Client: A binder for this site must cover greasy side chains while satisfying nearby charges and the backbone groups of a strand edge. The target is a RidA family protein from Actinomycetes.

Target sequence: MLTVFLRHDQSKNLHEIQDTLGEREWWTRFPPGRSEIVSWVVAMGIGQIVTLRVPASELNLVNVELERSAWGVFETDFYPTYDFVPVRERLTREWLESRDEPARDPVRAPEAARTIRAASVPEAPRPGMFSNGKRVGDRFVLSGMHAGTGQGSTYEQARRTLAKIQALVEAAGGAMDDVLALRVYLTDIADKAEVGRARAEFFTGDFPCSTLVEVSRLVEPGLTVEIEAEGVIGSSAR

Starting minibinder: HESEPEILERHRFRSYLGNVIIEFRRGVFRVNDEEYPVRSNDHLIELIQAAFARLEAEGVIKEFFDA

Here is the predicted structure of the unmutated complex.
Amino acid sequence: MLTVFLRHDQSKNLHEIQDTLGEREWWTRFPPGRSEIVSWVVAMGIGQIVTLRVPASELNLVNVELERSAWGVFETDFYPTYDFVPVRERLTREWLESRDEPARDPVRAPEAARTIRAASVPEAPRPGMFSNGKRVGDRFVLSGMHAGTGQGSTYEQARRTLAKIQALVEAAGGAMDDVLALRVYLTDIADKAEVGRARAEFFTGDFPCSTLVEVSRLVEPGLTVEIEAEGVIGSSAR
Amino acid sequence: HESEPEILERHRFRSYLGNVIIEFRRGVFRVNDEEYPVRSNDHLIELIQAAFARLEAEGVIKEFFDA
Repeated sequence: MLTVFLRHDQSKNLHEIQDTLGEREWWTRFPPGRSEIVSWVVAMGIGQIVTLRVPASELNLVNVELERSAWGVFETDFYPTYDFVPVRERLTREWLESRDEPARDPVRAPEAARTIRAASVPEAPRPGMFSNGKRVGDRFVLSGMHAGTGQGSTYEQARRTLAKIQALVEAAGGAMDDVLALRVYLTDIADKAEVGRARAEFFTGDFPCSTLVEVSRLVEPGLTVEIEAEGVIGSSAR
Repeated sequence: HESEPEILERHRFRSYLGNVIIEFRRGVFRVNDEEYPVRSNDHLIELIQAAFARLEAEGVIKEFFDA
């Protein structure tokens, strides 16, 4: 954003200034181009303070128009500016959170992603194939889980799959109800009711968002269901 | 009733564009340390347009607003 301070010559009265601006078509020419007025105030003792949202490629138009349509009227100063309200909201929140934990460093969870590991869920073959889960702040994302080697009904495979998801969510520091969305991949869409039955055993009332689709095959023979999950740690505690 | 020479002497502006300052004061247009005597309003507008065109070509305007 751009903030412009407009000061007028105190030796001229308001009518003279408005007549000059009118003759030069100030009221229709300023702000020029695609500039948008964010605010325009009169600060008594300073002058007018105009804040514009201006494309960087059009900054010249603002300067040119001030000197064209307000020539000899204002003394002007131009400053690049930004909206501090969101910054203040963030700083206030961070300060309040630091007060709620006075016995330790108020540093929030790391910005970097952390890998989620659970003892009951086998890791990917090494190296570099995939992680079972990632956590950034309170957000977690899990790889698609499945029953392992495909034995049992889709209901039984879905239960084993959801147990792995639960183990990963708990290892991340969350609870199963912190899951916000599931994506369910079936080899036979007719099995959707079996997945529904298994799912009802793991969630307590406020079920996650869900996509359920049929696919041609899953990664291992005999697998009938794969489920990926994502969510926010602590979101169920409201 | 102010004449063009009277306005040129009295009028001023200053624009802060990161490491670059564009200024008009007492009949002189300045881009950092480069000074240009101004003869009229039309001449000042030409100088402003030329200064911004150069700064945009040098990447100063975009770099400043993208930083």

Consultant: All structures and binding effects here are predicted, not measured. In the starting model, the binder's first strand pairs with target T76 and F78, its first helix leans on target W71, and its second lies along the target helix bearing N63 and E67. Each trial is compared with the parent sequence, the best design so far.

Client: What do binder substitutions L17F and F52W do?

Consultant: Predicted binding is improved, and both are kept. On the first strand, L17 only grazes target L59, whereas phenylalanine reaches target L2, F78 and P80. On the second helix, W52 retains contact with target L59, N60 and N63 and adds a hydrogen bond to N63. Either could account for the gain.

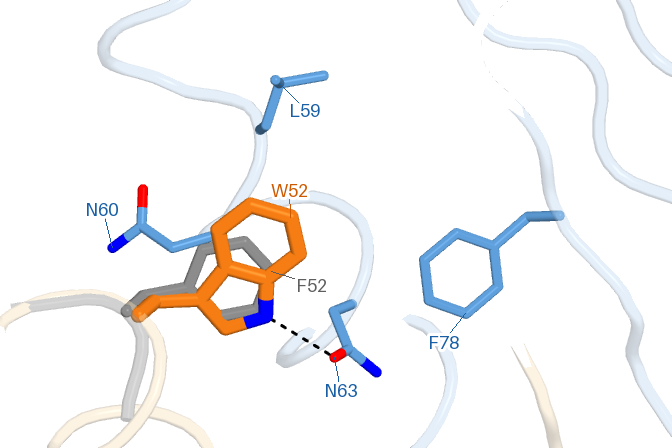
F52W beside target L59, N60, N63 and F78, with the old side chain gray, the new one orange and target residues blue. Dashes in these pictures mark polar contacts in a single prediction; the discussion ignores those that don't recur across predictions.

Client: And W52R?

Consultant: It is strongly disfavored by the calculation. Tryptophan covers target L59 and N60 and bonds to N63; with arginine, no reliable complex emerges. A flexible, charged chain probably cannot replace that broad ring.

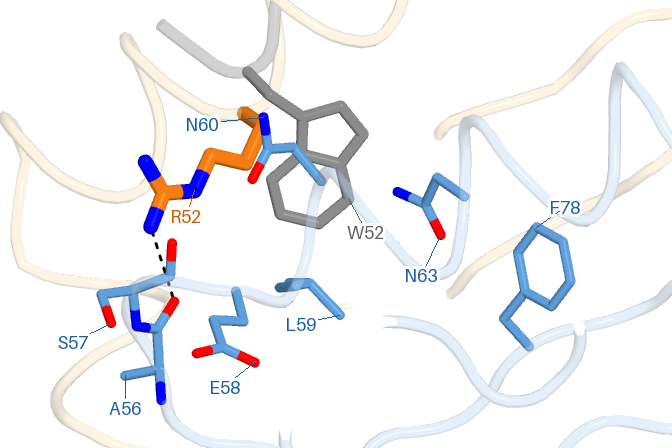
W52R with target L59, N60, N63 and their neighbors.

Client: How about R12P with F65G?

Consultant: The pair is predicted to be very harmful, leaving the binding geometry uncertain. Binder R12 forms salt bridges with target E75 and D77 and a backbone hydrogen bond with T76, while F65 touches target L59 and P80. Proline may disrupt strand pairing and glycine removes a hydrophobic side chain, but their effects cannot be separated.

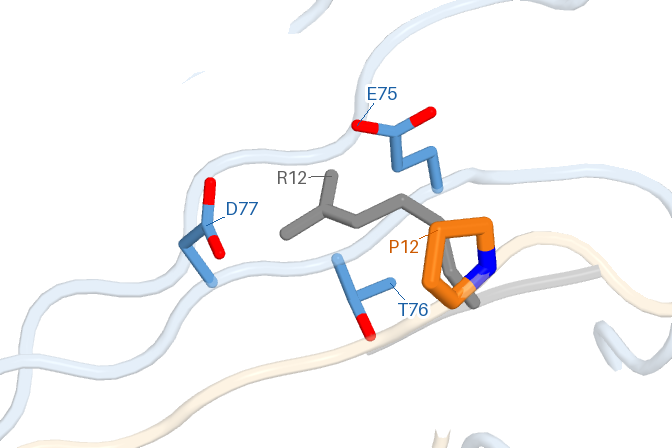
R12P near target E75, T76 and D77.

Client: What about F64N, in the third helix?

Consultant: Predicted binding is sharply reduced. The phenylalanine rests against target P80, and the asparagine variant cannot be placed dependably. That single contact hardly explains so large an effect.

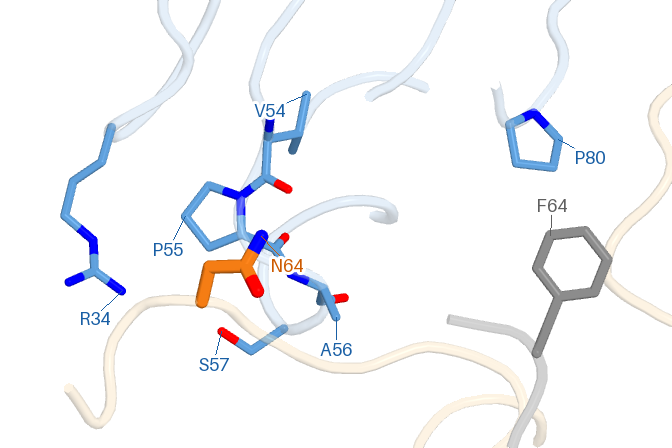
F64N, with the variant laid onto the earlier pose, near target A56, P80 and surrounding residues.

Client: What happens with I22V, on the second strand?

Consultant: This is favored by the calculation and joins the parent sequence. Isoleucine brushes target N63, and valine brushes N63 and F78. Binder F13 gains contact with N63 and F17 with target L59, so the smaller side chain may let its neighbors settle.

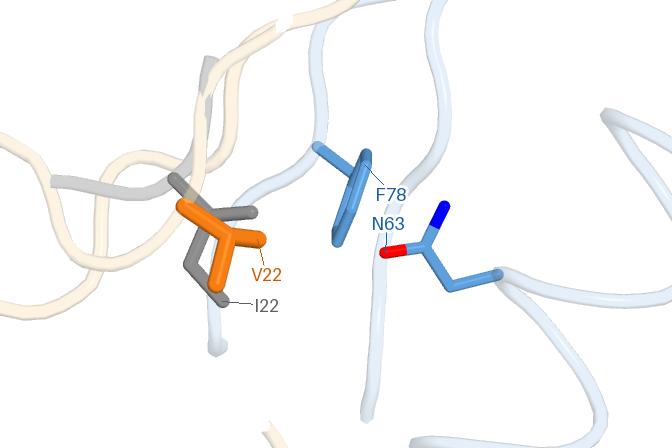
I22V beside target N63 and F78.

Client: And F17Y?

Consultant: It is predicted to impair binding severely, with no trustworthy arrangement of the complex. F17 sits among target L2, L59, F78 and P80. Tyrosine's hydroxyl may be crowded or lack a partner in those nonpolar surroundings.

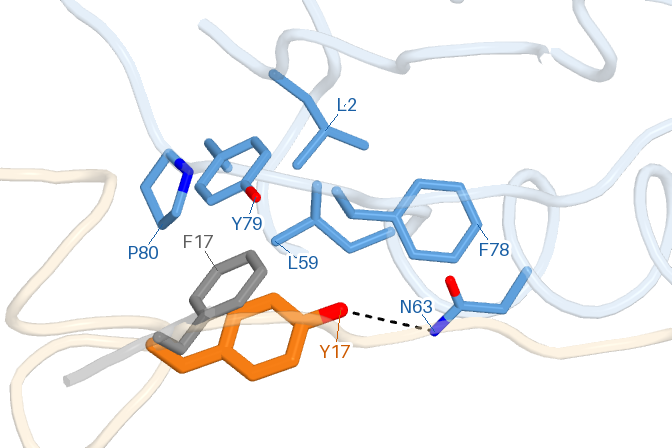
F17Y among target L2, L59, N63, F78, Y79 and P80.

Client: How does S15F fare?

Consultant: It is predicted to improve binding, so it is carried forward. This first-strand serine touches only target F78, whereas phenylalanine spans L2, L59, N63 and F78. Filling that largely hydrophobic space apparently outweighs the loss of binder F17's contact with F78 and Y16's with target D77.

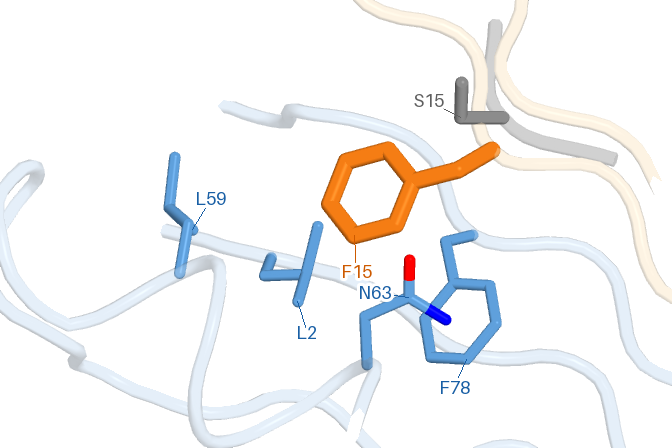
S15F with target L2, L59, N63 and F78.

Client: What of V22L together with F65M?

Consultant: The combination is superior by the score, and both enter the parent sequence. Leucine, like valine, only skims target N63. Methionine keeps the contact with target A56 but loses L59. These contacts do not explain the gain, and neither substitution can be credited alone.

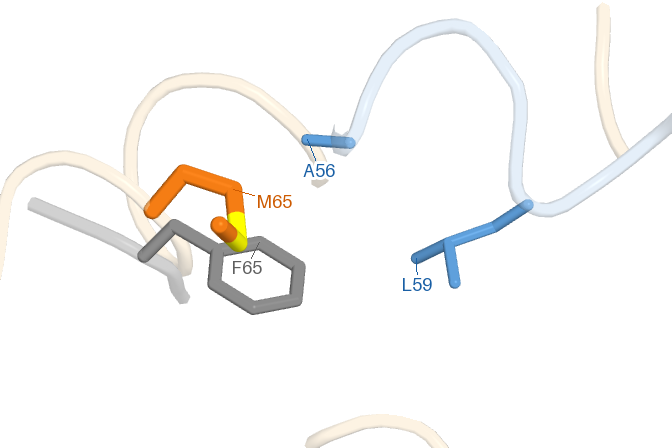
F65M next to target A56 and L59.

Client: And H11S with W52N?

Consultant: Predicted binding is greatly reduced. Binder H11, in the loop before the first strand, hydrogen-bonds to target E67 and the G72 backbone and lies against W71; serine loses those bonds and scarcely reaches W71 or G72. N52 bonds to target N63 and the N60 backbone but leaves L59. Hydrogen bonds there may not compensate for a lost ring, though either substitution could be responsible.

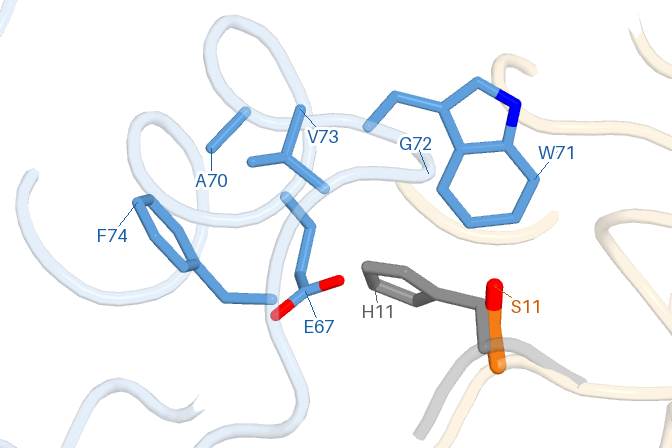
H11S near target E67, W71, G72 and adjacent residues.

Client: What does A67R do at the binder's C-terminus?

Consultant: Predicted binding is essentially unchanged, and the parent sequence stays. Neither alanine nor arginine holds a lasting contact with the target.

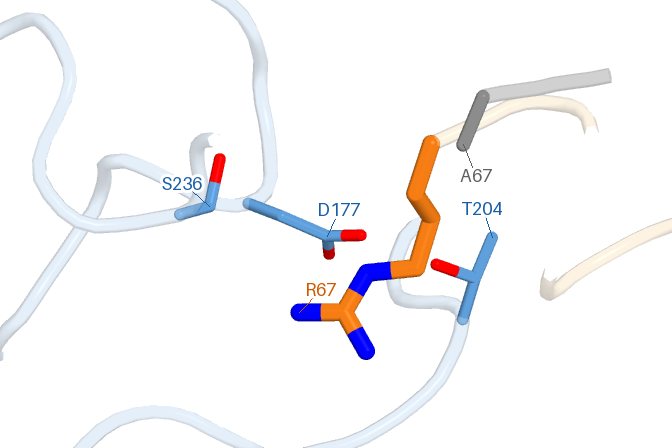
A67R, with the old binder laid onto the new pose, and target D177, T204 and S236.

Client: What about H1R and E4F?

Consultant: Together they are predicted to be harmful. Position 1 has no stable target contact either way. In the first helix, E4 both touches and hydrogen-bonds to target W71, whereas phenylalanine only touches it. Binder L8 also loses W71, and N41 its bond to target R24. Those losses could explain the decline.

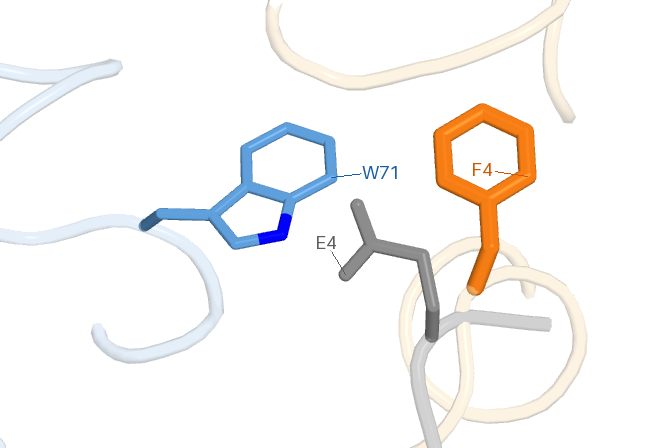
E4F beside target W71.

Client: How does W52R behave in the present parent sequence?

Consultant: It is again far inferior by the score. The tryptophan's contacts with target L59, N60 and N63 give way to an unresolved binding mode, reinforcing the inference that this spot suits an aromatic ring.

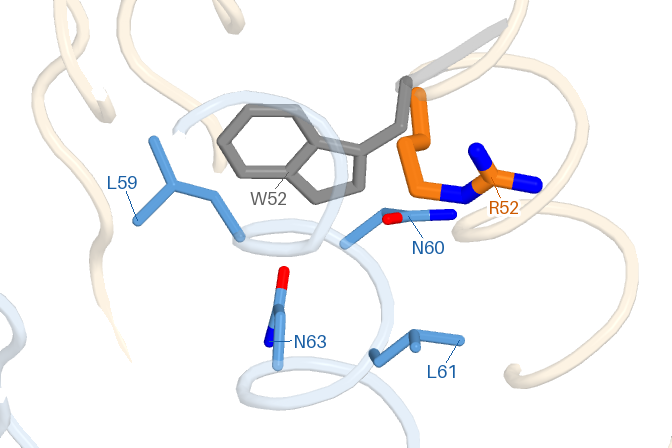
W52R, with the variant laid onto the earlier pose, near target L59, N60, L61 and N63.

Client: And F64E?

Consultant: It is predicted to be roughly harmless, but is not adopted. Glutamate gives up the contact with target P80 and finds no steady replacement. The ring is therefore dispensable in this parent, and the earlier asparagine result cannot simply be blamed on polarity.

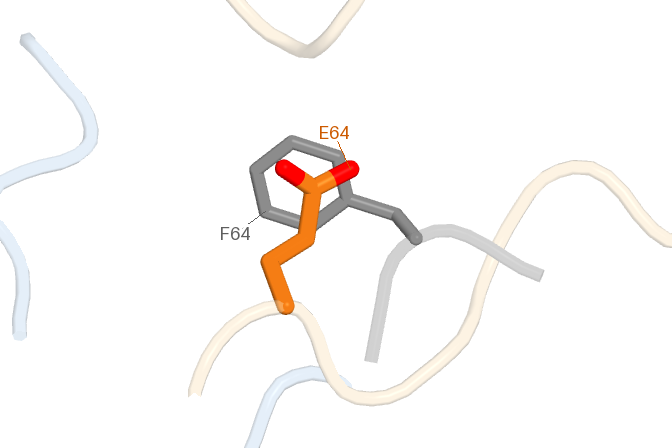
F64E, with the old binder laid onto the new pose and no target residue close enough to draw.

Client: What comes of R14Y with I48M?

Consultant: The calculation disfavors them. Y14 preserves the backbone bonds to target T76 and F78 and adds contact with Y79. In the second helix, M48 meets target N63, V64 and E67, as isoleucine does. The contacts offer no clear reason for the decline.

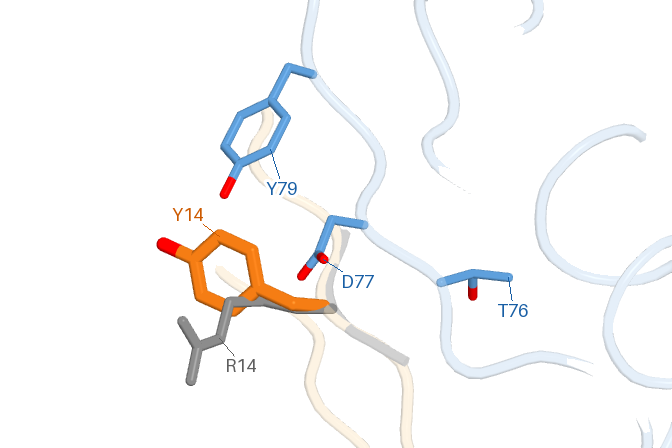
R14Y alongside target T76, D77 and Y79.

Client: And F13L with R14N?

Consultant: Predicted binding is reduced. Binder F13 lies against target E67, T76 and F78, and leucine loses T76. N14 keeps the strand pairing and adds a hydrogen bond to target D77, while binder F24 loses target W71. Poorer packing may be the cause, but so may removing arginine near an acidic residue.

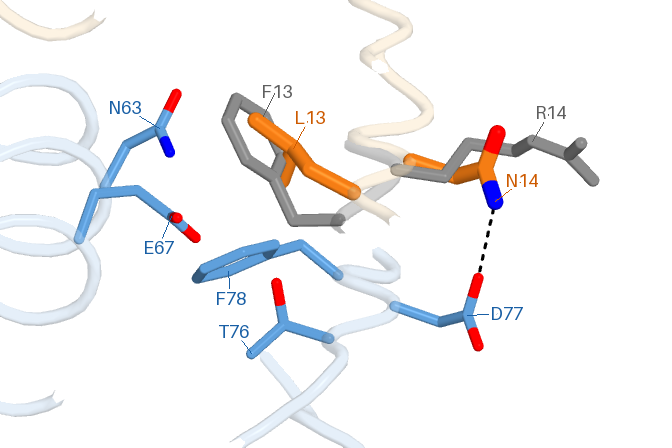
F13L and R14N with target N63, E67, T76, D77 and F78.

Client: What about N41S and I48N, both in the second helix?

Consultant: They are predicted to impair binding heavily. Serine still touches target W71 but lacks N41's hydrogen bonds to target R24 and the E67 backbone. N48 trades isoleucine's packing against target N63, V64 and E67 for a bond to N63. Both shorter reach and lost hydrophobic cover are plausible causes.

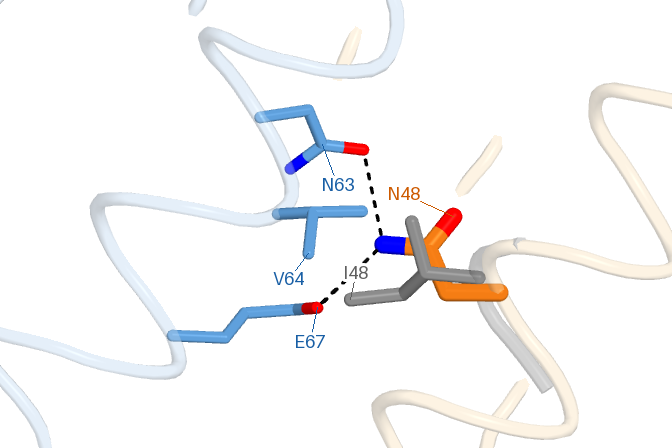
I48N facing target N63, V64 and E67.

Client: And L8V with I45T?

Consultant: The pair is much inferior by the score, and no credible docking remains. Binder L8 rests on target W71, and I45 on target E67 and R68. Both replacements are smaller and less suited to helices, so packing or the fold may suffer.

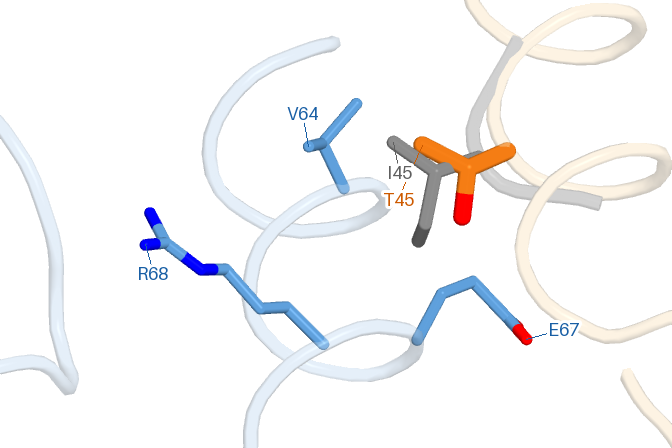
I45T near target V64, E67 and R68.

Client: Which design is best overall?

Consultant: The one carrying S15F, L17F, I22L, F52W and F65M. Its predicted binding is far better than the starting design's, and its interface is modelled with confidence.

Final sequence: HESEPEILERHRFRFYFGNVILEFRRGVFRVNDEEYPVRSNDHLIELIQAAWARLEAEGVIKEFMDA

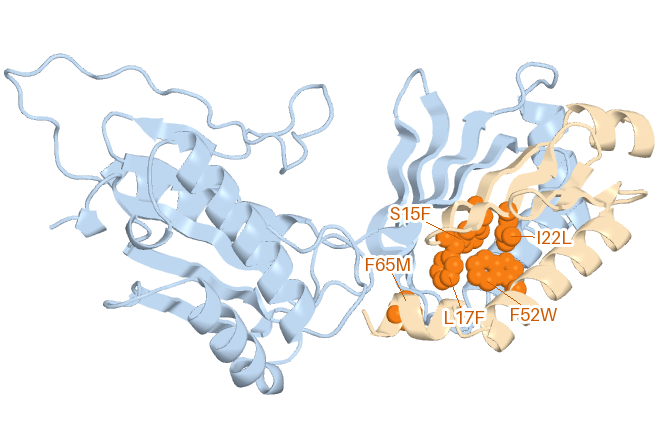
The final complex, with the target pale blue, the binder pale orange and side chains that differ from the start as orange spheres.

Client: So what does this target want from a binder?

Consultant: The predictions favor a strand, binder residues 12 to 16, whose backbone pairs with target T76 and F78. They favor phenylalanines at 15 and 17 over the hydrophobic patch of target L2, L59 and F78, and tryptophan at 52, covering L59 while bonding to N63.

With less certainty, since these changed in pairs, they favor keeping F13 and R14 on the strand, hydrophobic L8, I45 and I48 against target W71 and the adjoining helix, and hydrogen-bonding E4, H11 and N41 around W71 and E67. Position 22 takes an aliphatic side chain, methionine suits 65, and 67 appears tolerant.

They argue against arginine at 52, tyrosine at 17 and asparagine at 64, and more tentatively against proline in the pairing strand or small polar replacements for the interface's hydrophobic residues.